Side-chain substitutions in a minibinder against Cmr5

A binder for a helical surface that mixes hydrophobic side chains with charged and polar ones has to cover the former without stranding the latter away from water or a partner. That was the problem posed by this site on the CRISPR type III-B/RAMP module-associated protein Cmr5 from Anaerostipes.

Target sequence: MENHFVDLNRRRALDSYHVINYLIEYIEESKDLGNPKVQGSIKSKREQLRTICRKLPVLMRDNGFIITFAFLKGKGTSSIEQKIFEQSMKWISFVFSIPKEADNAFTYIINEVSQKEYMMISREIIKYFVWLKRHAEMEISN

Starting minibinder, 85 residues: MNQDEVRDLLIKVAKVEAKAKDLKQGVDIVIIVIKENLRRFGSKMTPEFRKLLRSILSSLQKAKDSGDPDASKKALEDAIAKLES

In silico complex, binder last:
Amino acid sequence: MENHFVDLNRRRALDSYHVINYLIEYIEESKDLGNPKVQGSIKSKREQLRTICRKLPVLMRDNGFIITFAFLKGKGTSSIEQKIFEQSMKWISFVFSIPKEADNAFTYIINEVSQKEYMMISREIIKYFVWLKRHAEMEISN
Amino acid sequence: MNQDEVRDLLIKVAKVEAKAKDLKQGVDIVIIVIKENLRRFGSKMTPEFRKLLRSILSSLQKAKDSGDPDASKKALEDAIAKLES
């Protein structure tokens, strides 16, 4: 599906920016921030977020949609990777008008969409992940 | 991905799906992940590992076809055990 909006890339950049900041807030929200062990855990989780986001475009190019998203799900339901799974599927559902929650959208895409649609979705995910990587690199200090 | 990385991925996904609310969907996900790994990386696998994965696919498909959530959970747990051994 071709999109005649000249600003889809800008929408992609904005959505992924909000996702990165949501994930940073999720890492921080639960905790006694005055506790040095909690602060060390937050720093470590921020580094994990930065690291995974740096890998996402390459994971897609090397392994494809199914394996990349299985990798994210395999990290468990409370993990940062599961949150990336959920938010990325939400973006895809918006772009491709799939009115389904993340797990249902994922299974719909892998079982029911045409090969052409699957390739279009995969290309969009790579573009979105490039922005996630960029935002993670800018928002999370090395 | 090499064979050890595929094995590790499949164990992790199957463990997540064995605990999922929708066990039929979980079985579907694991089936498709196995099929995709065979498609992309099968040439890097030993014949023995490919045979193991096809055996797991058969068991998962039978469990899915039964419609029984307990069968689905059992098939996922059995797959994990086979992959870990």

All structures were computer models, and every effect on binding was predicted from them rather than measured. Each round made substitutions in the working design, the best binder so far, and was compared with it.

Round 1. L9A shortened a helix 1 leucine that lay against target A70 and F71, while F41L replaced a helix 2 ring touching target N63 and I67. The pair ranked far worse. No reliable binding pose emerged; lost hydrophobic packing was a plausible cause, though neither substitution could be singled out.

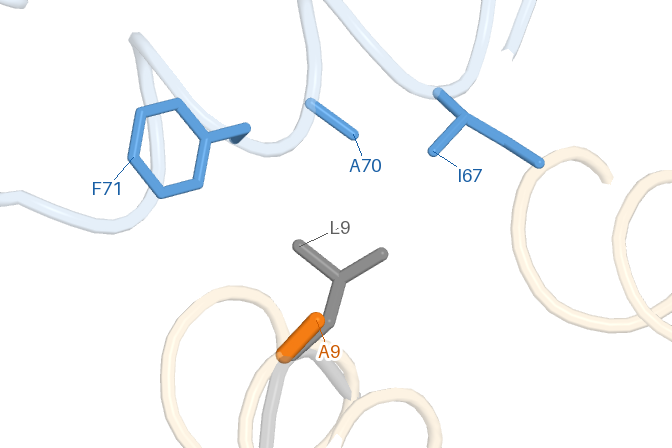
L9A laid onto the earlier pose near target I67, A70 and F71, with the old side chain gray, the new one orange and target residues blue. Each close-up shows one of several predicted models, with close polar atoms joined by dashes; the discussion ignores those that don't recur across predictions.

Round 2. E36Q and N37M altered neighbors on helix 2, where E36 rested on target I66 and I67, and N37 on I67. The result was a large predicted loss. The complex could not be modelled with confidence, leaving it unclear whether the missing charge or the longer side chain at 37 mattered.

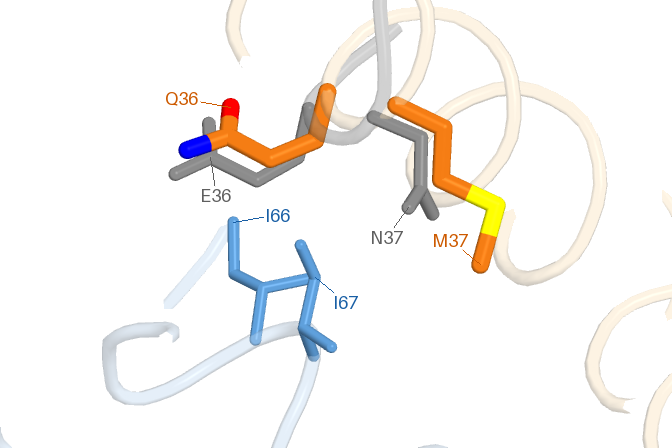
E36Q and N37M beside target I66 and I67.

Round 3. K12Y and V16E changed two helix 1 residues that met target G74, with K12 also near the like charge of target K75. Together they were predicted to be very harmful. No dependable pose remained, so any relief of charge repulsion was apparently outweighed.

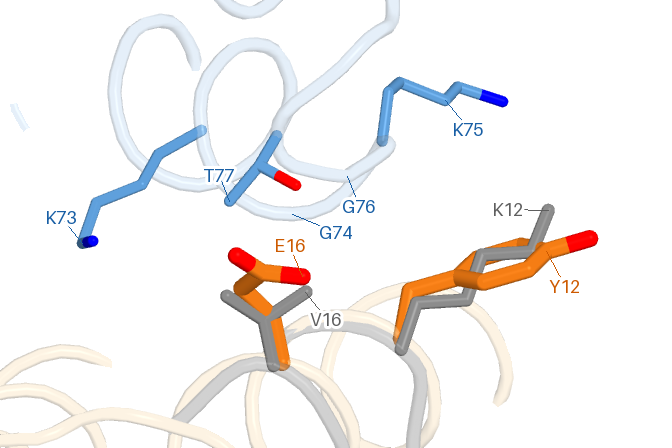
K12Y and V16E with target K73 through T77.

Round 4. V16E alone replaced the valine lying on target G74. It too ranked far worse. The binder's placement was uncertain, but glycine exposes mostly backbone, and a carboxylate pressed there would probably lose water without adequate compensation.

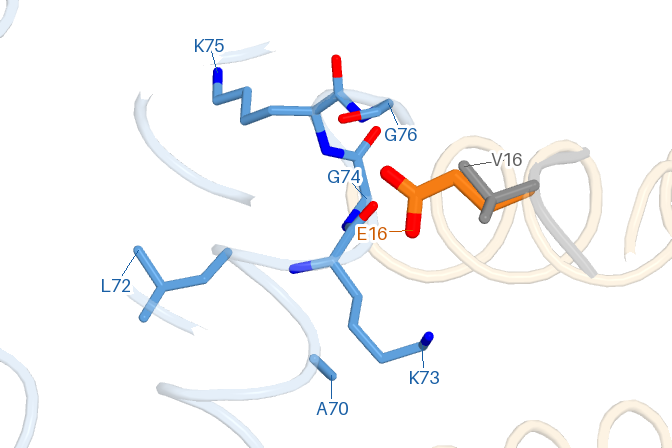
V16E laid onto the earlier pose near target K73, G74 and K75.

Round 5. Q25V replaced a helix 2 glutamine that touched target D103 and T107 and hydrogen-bonded to N104. This was predicted to strengthen binding, and it entered the working design. Valine kept only the D103 contact, while binder I29 gained target K73 and D103. Binder M1 lost target N63, binder N37 and F41 drew back from target I67, and binder E17 approached the like charge of D103. A compact side chain may have let this end of the helix settle better, outweighing the lost hydrogen bond.

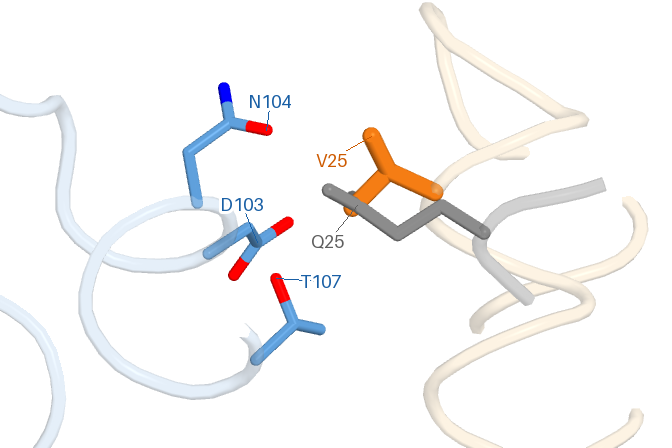
Q25V with target D103, N104 and T107.

Round 6. V16H changed the valine against target G74, and D28K reversed the charge of a helix 2 aspartate hydrogen-bonded to target N111. The combination was expected to hurt badly. Histidine reached target K73 as well as G74, but lysine found no steady partner, and binder L9 and K12 lost target A70 and G74, respectively. Crowding at 16, the missing hydrogen bond, or both could have been responsible.

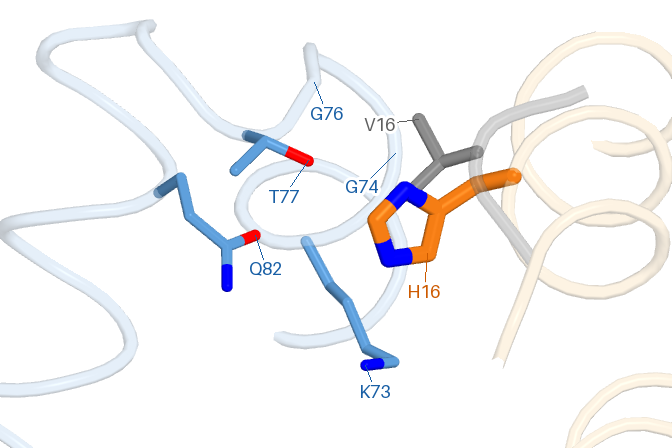
V16H near target K73, G74 and G76.

Round 7. D28E lengthened that same aspartate, the partner of target N111, by one methylene. It ranked better and was carried forward. Glutamate preserved the hydrogen bond and also leaned on target T107, suggesting that the extra reach added packing without sacrificing the polar interaction.

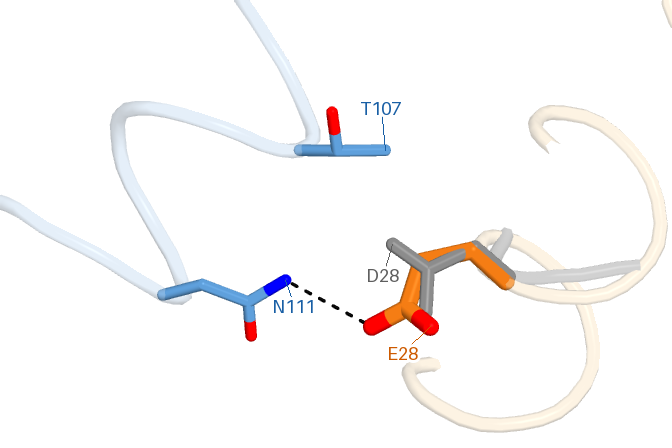
D28E with target T107 and N111.

Round 8. L9P replaced the leucine that now sat against target I67, A70 and F71. The predicted loss was large. No trustworthy pose was obtained. Proline lacks both leucine's reach and a backbone amide hydrogen, so it probably disturbed helix 1 as well as the packing.

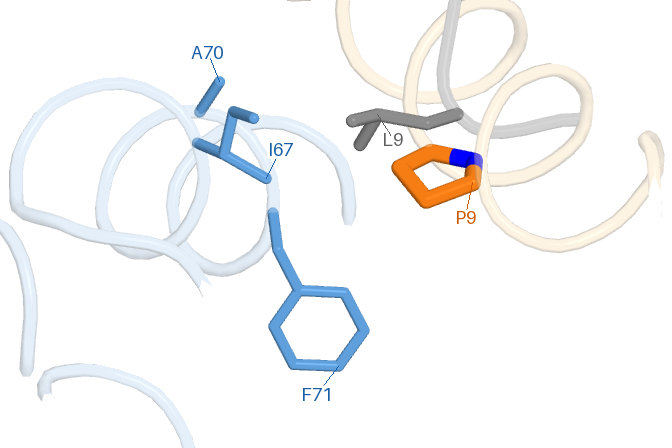
L9P beside target I67, A70 and F71.

Round 9. R40E reversed the charge of a helix 2 arginine that lay along target N63 and hydrogen-bonded to the backbone of D62 and N63. It was predicted to weaken binding greatly. The model gave no convincing placement. Glutamate cannot donate those hydrogen bonds, and its charge may have been repelled by D62 and the nearby carbonyl oxygens.

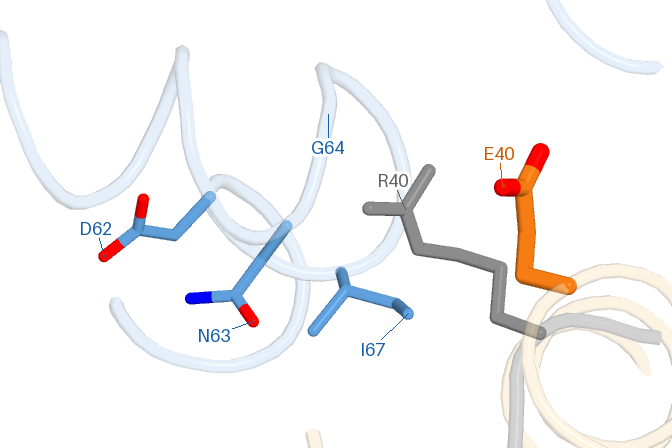
R40E with target D62, N63, G64 and I67.

Round 10. L9Y put a ring where leucine met target I67, A70 and F71, and V25N put an amide where valine touched target D103. This variant ranked far below the working design. Its pose was unresolved, so excess bulk at 9 and added polarity at 25 were only possible explanations.

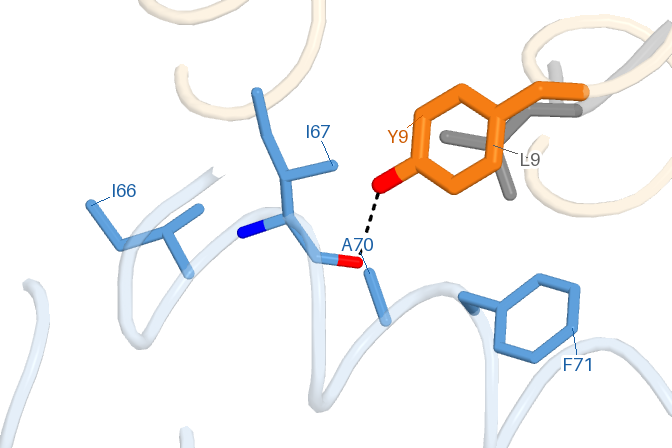
L9Y near target I66, I67, A70 and F71.

Round 11. A18K changed a helix 1 alanine with no steady target contact, and I29F enlarged a helix 2 isoleucine touching target K73, D103, F106 and T107. The pair brought a predicted gain, and both joined the working design. Phenylalanine nestled against target A70, K73, F85 and F106, while binder E17 gained packing with K73 and moved away from target D103. Binder K18 had no steady partner. The ring's reach toward the target's aromatic residues was the likelier explanation, although neither substitution was tested alone.

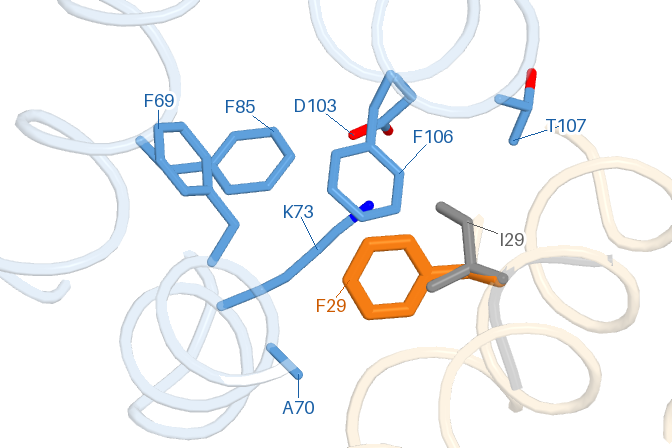
I29F among target A70, K73, F85 and F106.

Round 12. E36M replaced the glutamate on target I66 and I67, and R40S shortened the arginine bonded to the backbone of target D62 and N63. They were predicted to be strongly harmful. The binder adopted a different pose, with M36 on target F96, I98 and E117, and S40 touching target S97 and P99 and hydrogen-bonding to the S97 backbone. The move suggested that the original arrangement had lost support.

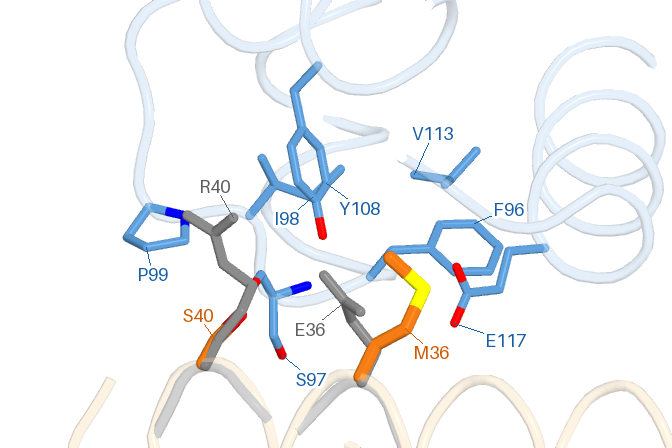
E36M and R40S near target F96, S97, I98, P99 and E117, with the earlier binder laid onto the variant's pose.

Round 13. V13M lengthened a helix 1 valine resting on target A70, and V25N replaced the valine beside target D103. A large predicted loss followed. Methionine still met A70 and asparagine hydrogen-bonded to target T107, but binder K12, E17 and E28 lost packing on target G74, K73 and T107, respectively. Binder M1 and F41 regained contacts, hinting at a shift in seating that either substitution could have caused.

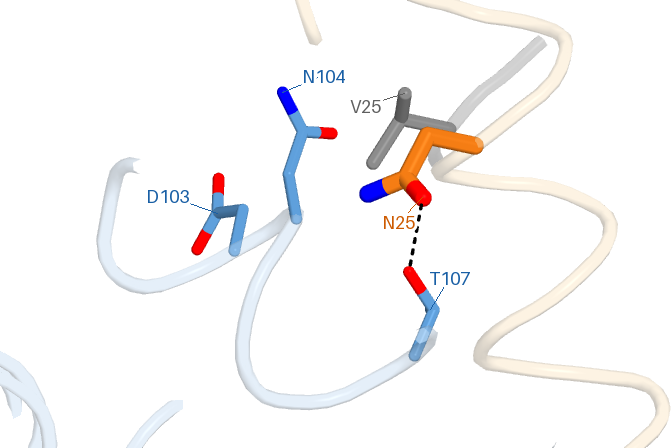
V25N with target D103, N104 and T107.

Round 14. V25K placed a positive charge where valine touched the acidic target D103. It ranked much worse. Lysine hydrogen-bonded to target N104 instead of pairing with D103. Binder M1, N37 and F41 recovered their starting contacts, while binder E17, E28 and F29 lost packing on target K73, T107 and F85, respectively. As with glutamine and asparagine, a hydrogen bond from this position seemed to accompany a less favorable seating.

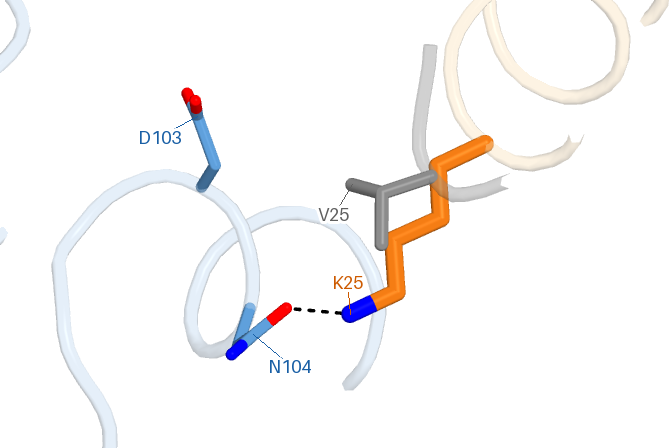
V25K beside target D103 and N104.

Round 15. V33M enlarged a helix 2 valine on target A70, and F41V shrank a ring that by now only grazed target N63 and I67. The pair was expected to hurt severely. No reliable complex was predicted. Methionine may have overfilled the space at A70, but its effect could not be separated from that of F41V.

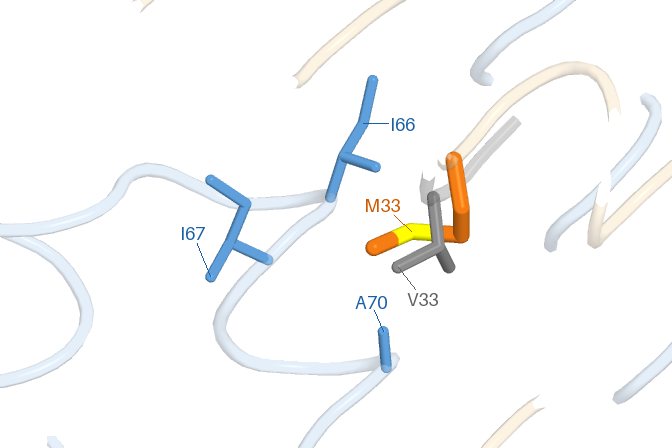
V33M near target I66, I67 and A70.

Round 16. E36L put a hydrophobic side chain in place of the glutamate lying across target I66 and I67. Binding was predicted to weaken sharply. The binder had no well-defined placement, and the earlier contacts did not explain why, since leucine would ordinarily suit two isoleucines.

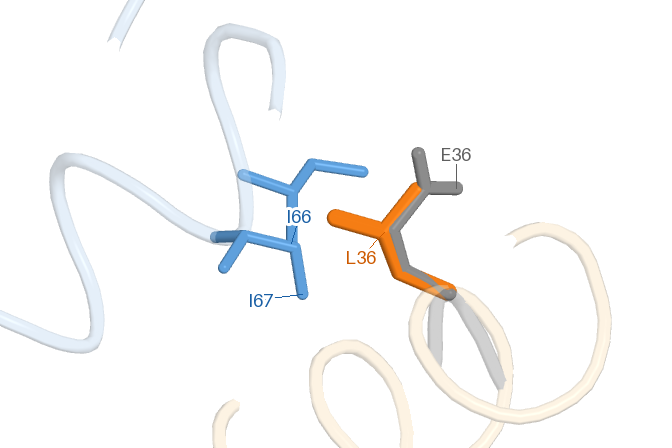
E36L laid onto the earlier pose beside target I66 and I67.

Round 17. R40L exchanged the arginine bonded to the backbone of target D62 and N63 for leucine. It was predicted to be harmless, ranking about the same, and the working design kept arginine. Leucine only brushed target N63 and I67, while binder F41 regained packing on I67. The hydrogen bonds thus appeared dispensable, which pointed to negative charge as the trouble with R40E.

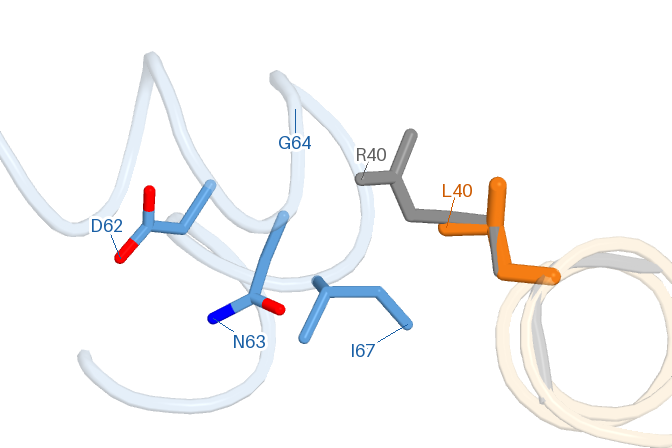
R40L with target D62, N63, G64 and I67.

Round 18. K12Y alone replaced the lysine that touched target G74 near target K75. It ranked far worse. Tyrosine still lay on G74 and the like-charge pairing was gone, so the contacts offered no explanation.

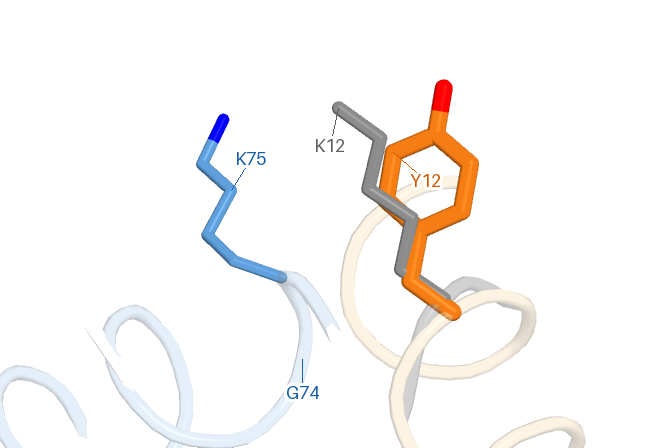
K12Y beside target G74 and K75.

Round 19. E36Y introduced an aromatic ring where glutamate met target I66 and I67. This was predicted to be very harmful. No credible pose was found. Taken with the glutamine, methionine and leucine variants, the result suggested that the carboxylate itself mattered, although it had no evident charged partner on the target.

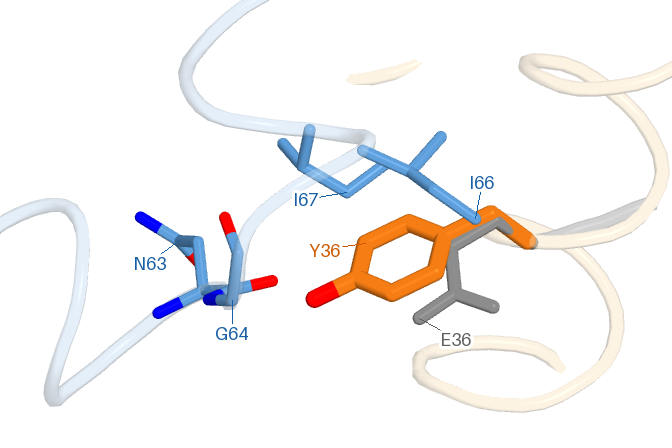
E36Y laid onto the earlier pose near target N63, G64, I66 and I67.

The best design overall carried A18K, Q25V, D28E and I29F. It ranked far better than the start, and its interface was predicted with confidence.

Final sequence: MNQDEVRDLLIKVAKVEKKAKDLKVGVEFVIIVIKENLRRFGSKMTPEFRKLLRSILSSLQKAKDSGDPDASKKALEDAIAKLES

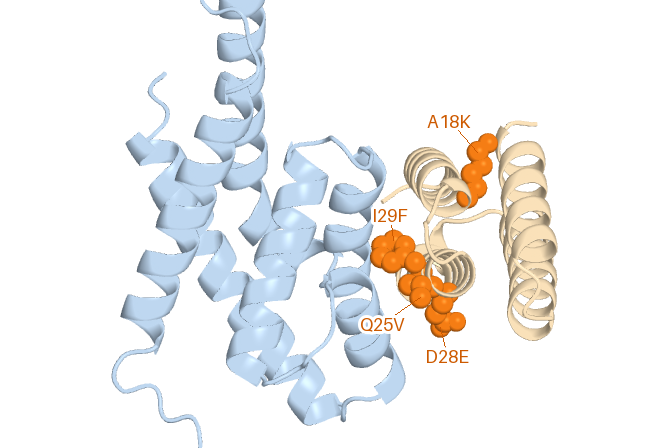
The final complex, with the target pale blue, the binder pale orange and the side chains from A18K, Q25V, D28E and I29F as orange spheres.

For this target, the predictions favored a hydrophobic center built from two binder helices. Binder L9, V13 and V33 gathered around target A70, binder I32 covered target I66, T107 and I110, and an aromatic ring at binder position 29, introduced together with K18, reached target F85 and F106. Compact valines were preferred at binder position 16, against target G74, and at 25, against target D103.

Around that center, the favored design paired binder E17 with target K73 in a salt bridge and used glutamate at 28 to reach both target T107 and N111. It also kept binder K12 and E36, whose predicted value exceeded what their contacts suggested, while position 40 accepted arginine or leucine. The predictions disfavored negative charge at 16 or 40, proline at 9, tyrosine at 12, leucine or tyrosine at 36, and long polar side chains at 25. Resizing binder L9 or placing methionine at 13 or 33 also looked unfavorable, though that evidence came only from paired substitutions.